The surface this nanobody covers is a mostly helical patch on NADH-quinone oxidoreductase subunit E from Hyphomicrobiales. Leucine, isoleucine and aromatic side chains make much of it greasy, while acidic residues and exposed backbone lie along its edge.

The target sequence: MAHPDAVGADDLKQIKGIGPLNERKLNALGIYHFRQIAAWTQDEARWIGAFLGFRGRVEREDWIGQARARSPSVPPDEMA

The starting nanobody: EVQLVESGGGLVQAGGSLRLSCVASGITISRQLMAWYRQPPGNERDWVATILLSRIYYADSVKGRFTVSRDNAKNTLYLQMNSLEPEDTATYYCWDLRLDIWGQGTLVTVSS

In silico complex, binder last:
């Protein structure tokens, strides 16, 4: 199932660099949650960035780190 | 011109297996972000699986039963479908996200 069941998909646009068009492209691939992006390798992040037309941006803006920070099972006091 | 052509569909009994192929021409699929979708009769297309380099995402409904692979030498994306159920009956499509190109589809019918 590409859609979340009980809790809505995460608002991926909260990641700097993801707009509505790129969110739709990610959703079409089954990517709906910050934890999915948080799990990317650097090579996967680079490929996605290039594919979306943002060469280098995913890495430069650290989408993986941004997604990890928004995976809310982490208490507010461990950003490190 | 770029084309995607699916094949390997057919009639199979429940519990059976099929392997679908998506042969690409005009592009090299080793660098493409691609997906499998299916459209059950009278319904909308549902996402099945996505391949990103070596990472593969599966819909919950097929996880553990379906496997995606890519043969770069043959420029072909595969979908191995095991433990098929009547609910898997659909026309299966491969899709290239960057080019927004779909194949013509291949029909899979699972009978009980």

Residues are numbered sequentially along each chain, without an antibody numbering scheme. Both chains have a Trp47 and a Leu52, so watch whose is meant. All structures and binding effects here come from computer prediction, with no laboratory measurement behind them. Each step edits the binder and is compared with the parent sequence, the best design up to that point.

The first step puts proline in place of Leu97, in CDR3, and is predicted to strengthen binding greatly. Proline rests against the target's Leu29 and Phe51, just as leucine did. Elsewhere, the binder's Trp47 and Asp60 gain backbone hydrogen bonds to the target's His3 and Asp5 respectively, although the two aspartates bring like charges close. Since the local partners are unchanged, proline may help by stiffening the loop in a shape that fits. This variant becomes the parent sequence.

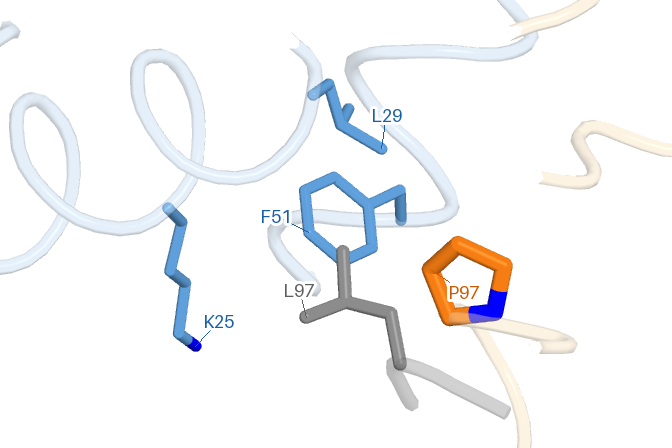
Proline in place of Leu97 near the target's Lys25, Leu29 and Phe51, with the old side chain gray, the new one orange and target residues blue. In every panel, a dashed line is a polar contact in that particular model; a bond that most other predictions lack is treated as absent in the text.

Aspartate in place of Leu33, in CDR1, is predicted to destabilize the complex severely. The leucine lies against the same target pair, Leu29 and Phe51, and without it no reliable binding arrangement emerges. A carboxylate gives up water reluctantly, and these oily side chains probably offer nothing in return.

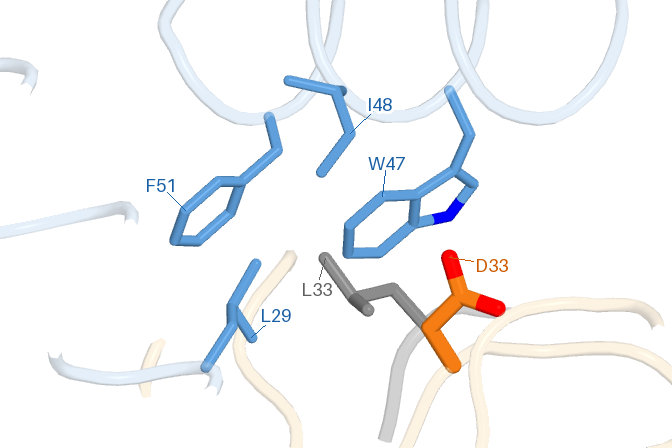
Aspartate in place of Leu33, with the target's Leu29, Trp47, Ile48 and Phe51.

The next step combines serine in place of Arg55, asparagine in place of Tyr57 and valine in place of Arg98. Predicted binding is essentially unchanged. In CDR2, serine trades arginine's salt bridge with the target's Glu44 for a hydrogen bond and lets go of Ala39. Asparagine only grazes the target's Gln36, whereas tyrosine lay against Ile31 and Gln36 and hydrogen-bonded to Trp40. In CDR3, valine extends the contact with the target's Phe51 to Trp47 and Ala50. Gains and losses may cancel, and the parent sequence stays.

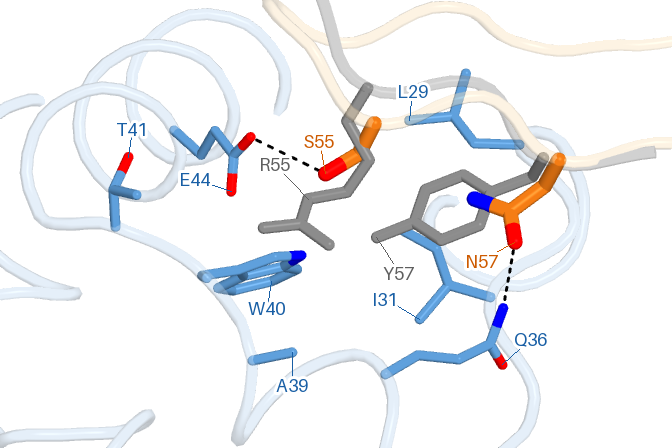
Serine in place of Arg55 and asparagine in place of Tyr57, near the target's Ile31, Gln36, Ala39, Trp40 and Glu44.

Serine in place of Arg31, phenylalanine in place of the binder's Leu52 and glycine in place of Pro97 are together predicted to weaken binding. Serine loses arginine's contact with the target's Trp47. Phenylalanine keeps the target's Glu44 and Ile48 but exchanges Trp47 for Trp40. Glycine leaves the target's Leu29 and hardly reaches Phe51, and both backbone hydrogen bonds from the first step disappear. A looser CDR3 is a plausible cause, though the three edits cannot be separated.

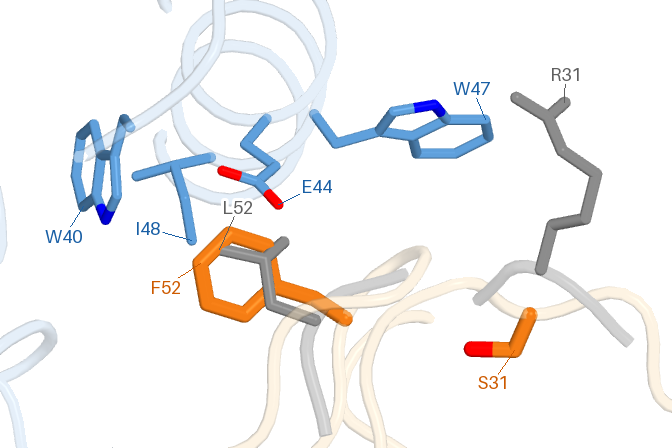
Phenylalanine in place of the binder's Leu52 and serine in place of Arg31, with the target's Trp40, Glu44, Trp47 and Ile48.

With phenylalanine in place of Arg55 as the only edit, the complex is predicted to be less stable. The ring settles against the target's Trp40, Glu44 and Ile48, and its backbone hydrogen-bonds to Glu44. However, the salt bridge to Glu44 and the hydrogen bond to the Ala39 backbone are gone. This edge of the site seems to prefer a polar side chain over extra nonpolar contact.

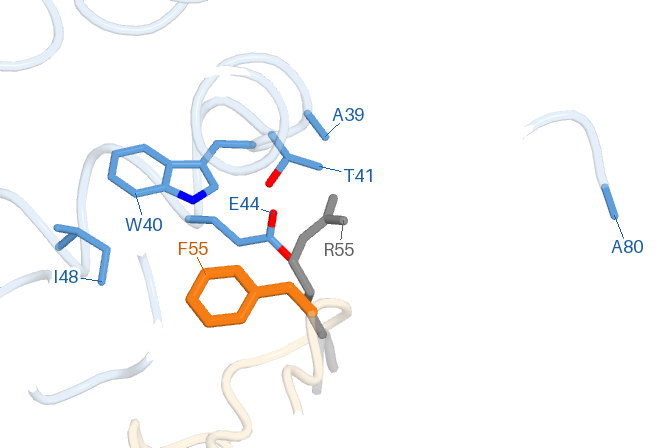
Phenylalanine in place of Arg55, beside the target's Ala39, Trp40, Glu44 and Ile48.

Isoleucine in place of Tyr57 is predicted to weaken binding. Tyrosine's ring covers the target's Ile31 and Gln36, and the residue also hydrogen-bonds to Trp40. Isoleucine, shorter and without a hydroxyl, meets only Gly30. That suggests the earlier asparagine here also had a cost, masked by its companion edits.

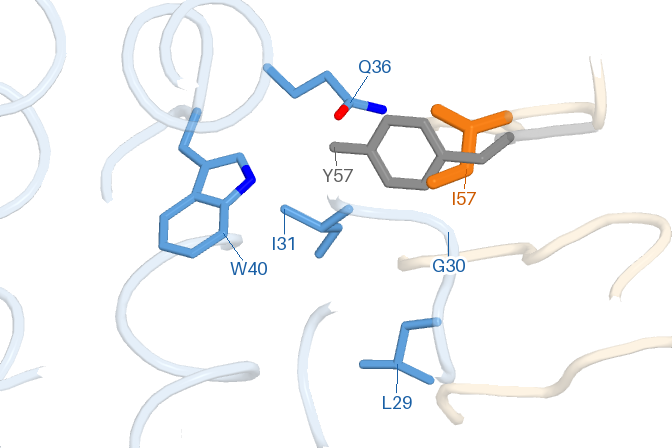
Isoleucine in place of Tyr57, with the target's Gly30, Ile31, Gln36 and Trp40.

Asparagine in place of Arg31 leaves predicted binding about where it was. Arginine leans on the target's Trp47, while asparagine merely brushes it, so this CDR1 contact appears to be worth little. The parent sequence is retained.

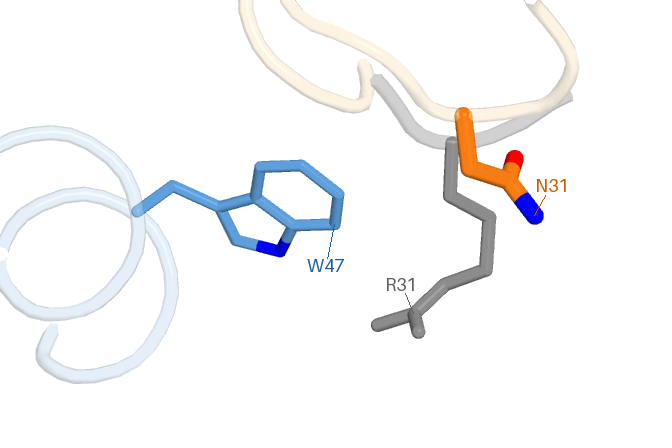
Asparagine in place of Arg31, next to the target's Trp47.

A step with aspartate in place of Leu53, in CDR2, is predicted to weaken binding drastically. Leucine sits against the target's Asp43, Glu44 and Trp47, but the variant finds no dependable position on the target. Repulsion is the likely reason, since the edit would set a negative charge beside two others.

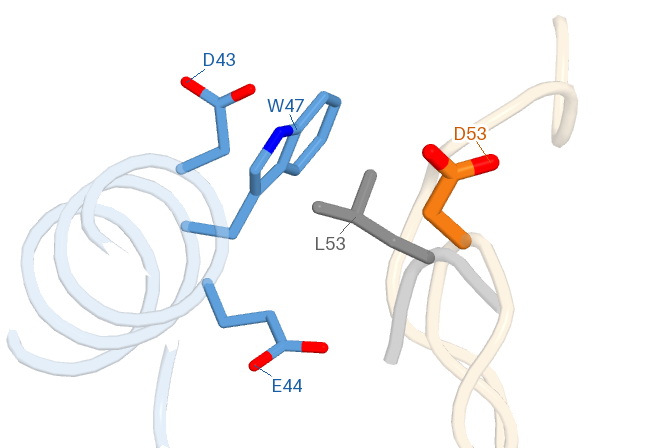
Aspartate in place of Leu53, overlaid on the parent sequence's pose, with the target's Asp43, Glu44 and Trp47.

Next come glutamate in place of Tyr57, aspartate in place of Ala59 and lysine in place of Pro97, a set predicted to destabilize the complex greatly. No trustworthy arrangement results, so only the old contacts offer clues. Glutamate removes the ring that covers the target's Ile31, aspartate adds an acid near its Asp5, and lysine brings charge to its Leu29 and Phe51. Any of these could contribute.

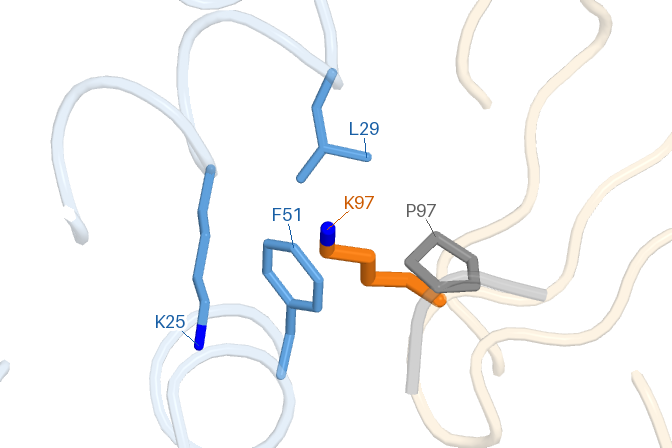
Lysine in place of Pro97, overlaid on the parent sequence's pose, with the target's Lys25, Leu29 and Phe51.

Binding is predicted to weaken sharply with phenylalanine in place of Pro97. The larger ring actually touches more of the target, adding Lys25 and Leu52 to Leu29 and Phe51. Yet the backbone hydrogen bonds to the target's His3 and Asp5 vanish, as does the contact between the binder's Leu53 and the target's Asp43. Extra bulk, or the loss of proline's rigidity, may disturb how the rest of the binder sits.

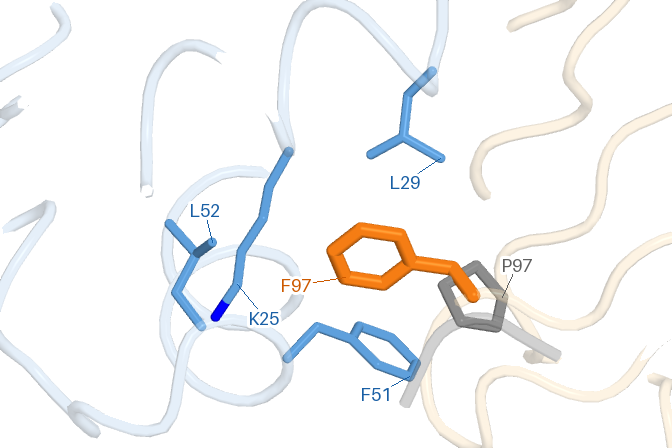
Phenylalanine in place of Pro97, among the target's Lys25, Leu29, Phe51 and Leu52.

Lysine in place of Arg31, glycine in place of Leu53 and leucine in place of Arg98 are jointly predicted to strengthen binding. Lysine makes no lasting contact, and glycine retreats from the target's Asp43 and Glu44, only skimming Trp47. Leucine keeps the target's Phe51 and adds Ala50. The binder's Leu52 also gains the target's Trp40, and its Trp95 gains Phe51, while the hydrogen bonds to His3 and Asp5 are lost. Better nonpolar packing may explain the gain, though no edit can claim it alone. All three enter the parent sequence.

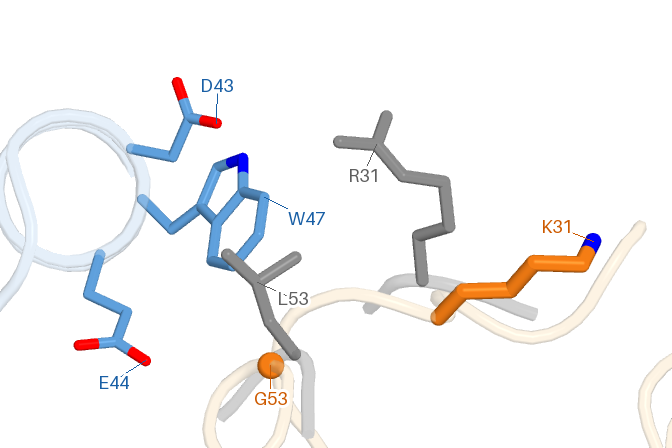
Glycine in place of Leu53 and lysine in place of Arg31, with the target's Asp43, Glu44 and Trp47.

Histidine in place of Thr50, isoleucine in place of Arg55 and proline in place of Tyr57, all in CDR2, are predicted to destabilize the complex badly. The original residues hydrogen-bond, respectively, to the target's Leu29 backbone, Ala39 backbone and Trp40. The variant has no convincing bound position, perhaps because all three anchors are disturbed at once.

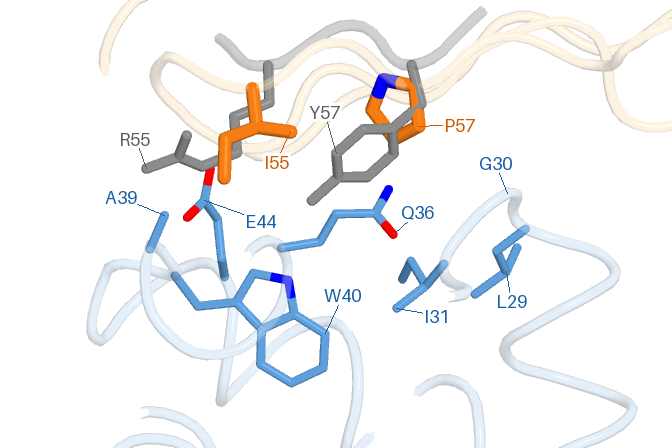
Isoleucine in place of Arg55 and proline in place of Tyr57, near the target's Ile31, Gln36, Ala39, Trp40 and Glu44.

Another step puts tyrosine in place of Leu33, lysine in place of Arg55 and histidine in place of Tyr57. It is predicted to weaken binding by a wide margin. The binder shifts, and the new tyrosine lies against the target's Glu44 and Trp47, away from Leu29 and Phe51. Lysine preserves the salt bridge to the target's Glu44 but loses Ala39, and histidine scarcely reaches Gln36. Tyrosine may be too large for leucine's space, and the salt bridge is evidently not enough to offset the losses.

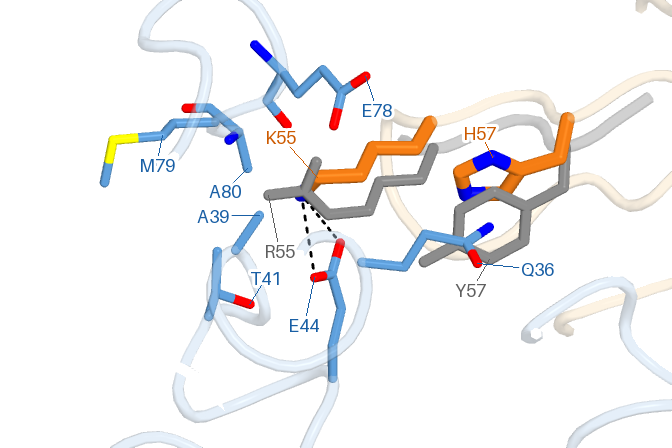
Lysine in place of Arg55 and histidine in place of Tyr57, with the target's Gln36, Ala39, Thr41 and Glu44.

Glutamate in place of Gln32, histidine in place of Arg55 and isoleucine in place of Leu98 are predicted to stabilize the complex. Glutamate keeps the CDR1 contact with the target's Trp47, and isoleucine keeps Ala50 and Phe51. Histidine holds the hydrogen bond to the target's Ala39 backbone and replaces the Glu44 salt bridge with a hydrogen bond. Next door, the binder's Ser54 now bonds to Glu44 through both backbone and side chain. This richer network could account for the gain, though histidine is never tried alone. The three edits are carried forward.

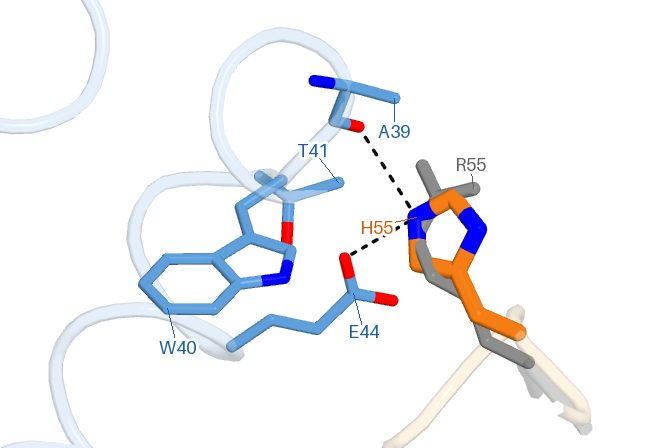
Histidine in place of Arg55, with the target's Ala39, Trp40, Thr41 and Glu44.

The combination of isoleucine in place of Leu33, phenylalanine in place of the binder's Leu52 and leucine in place of Trp95 is predicted to weaken binding greatly. Isoleucine retains the target's Leu29 and Phe51 and adds Trp47, which the binder's Glu32 no longer touches. Phenylalanine keeps its predecessor's partners. The clearest loss is in CDR3, where tryptophan covered the target's Leu29 and Phe51 and leucine makes no consistent contact. That gap is a likely cause, but the other edits may share the blame.

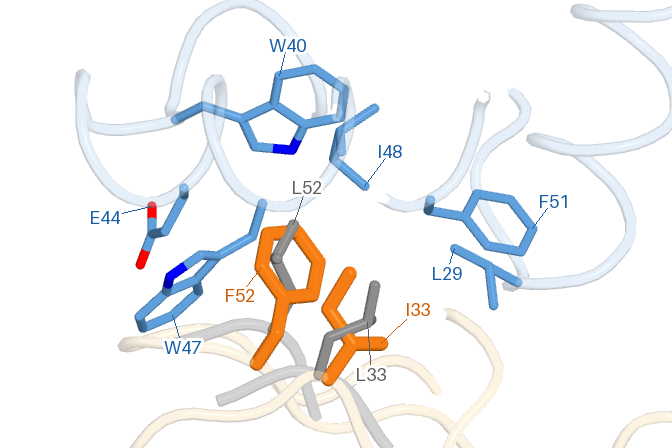
Phenylalanine in place of the binder's Leu52 and isoleucine in place of Leu33, with the target's Leu29, Trp40, Trp47, Ile48 and Phe51.

With glutamate in place of Gly53, histidine in place of Tyr57 and tyrosine in place of Pro97, a large drop in the stability of the complex is predicted. No credible bound arrangement is found. Each edit echoes an earlier setback: an acid near the target's Glu44, loss of the tyrosine that bonds to its Trp40, and a big ring where proline meets its Leu29 and Phe51.

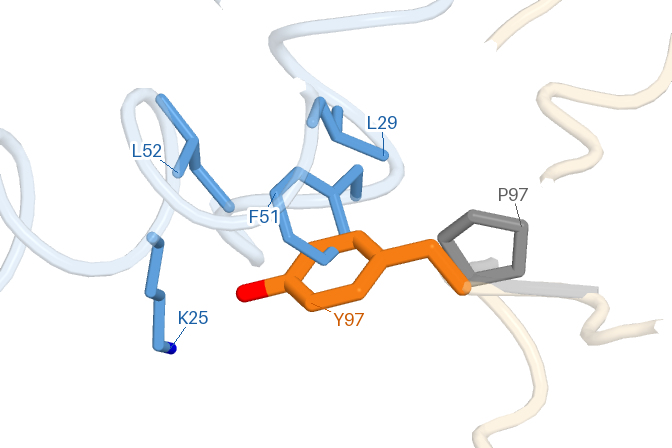
Tyrosine in place of Pro97, overlaid on the parent sequence's pose, with the target's Lys25, Leu29, Phe51 and Leu52.

The best design overall carries Lys31, Glu32, Gly53, His55, Pro97 and Ile98. It is predicted to bind far more strongly than the starting nanobody, with a confidently modelled interface.

Its sequence: EVQLVESGGGLVQAGGSLRLSCVASGITISKELMAWYRQPPGNERDWVATILGSHIYYADSVKGRFTVSRDNAKNTLYLQMNSLEPEDTATYYCWDPILDIWGQGTLVTVSS

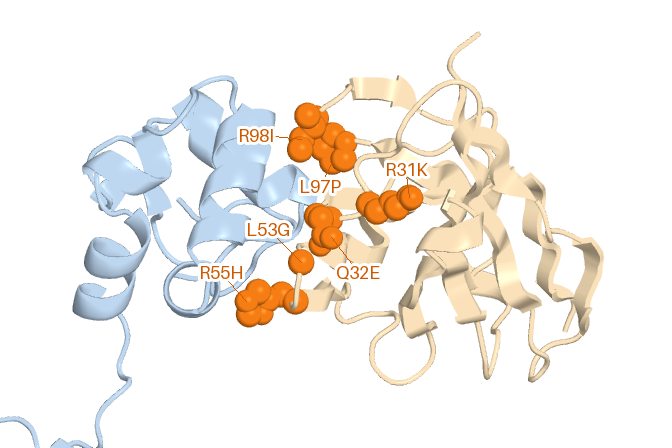
The whole final complex, with the target pale blue, the binder pale orange and side chains that differ from the start as orange spheres.

The predictions favor a snug nonpolar cover over the target's Leu29 and Phe51, supplied by the binder's Leu33, Trp95 and Pro97, with an aliphatic residue at 98 reaching Ala50 and Phe51. The binder's Leu52 extends that cover across the target's Trp40, Trp47 and Ile48. Around it, they favor hydrogen bonds: from the binder's Tyr57 to Trp40, from Ser54 and His55 to Glu44, and from His55 to the Ala39 backbone. The binder's Thr50 and framework Tyr37 hold the target's backbone at Leu29 and Ala28, though neither is edited alone.

Binder position 31 appears forgiving, and 53 can do without a side chain. The predictions argue against acids at 33 or 53, large rings at 97, a purely nonpolar side chain at 55 and giving up Tyr57. On this surface, well-fitted side chains and polar partners at the rim seem to count for more than added bulk.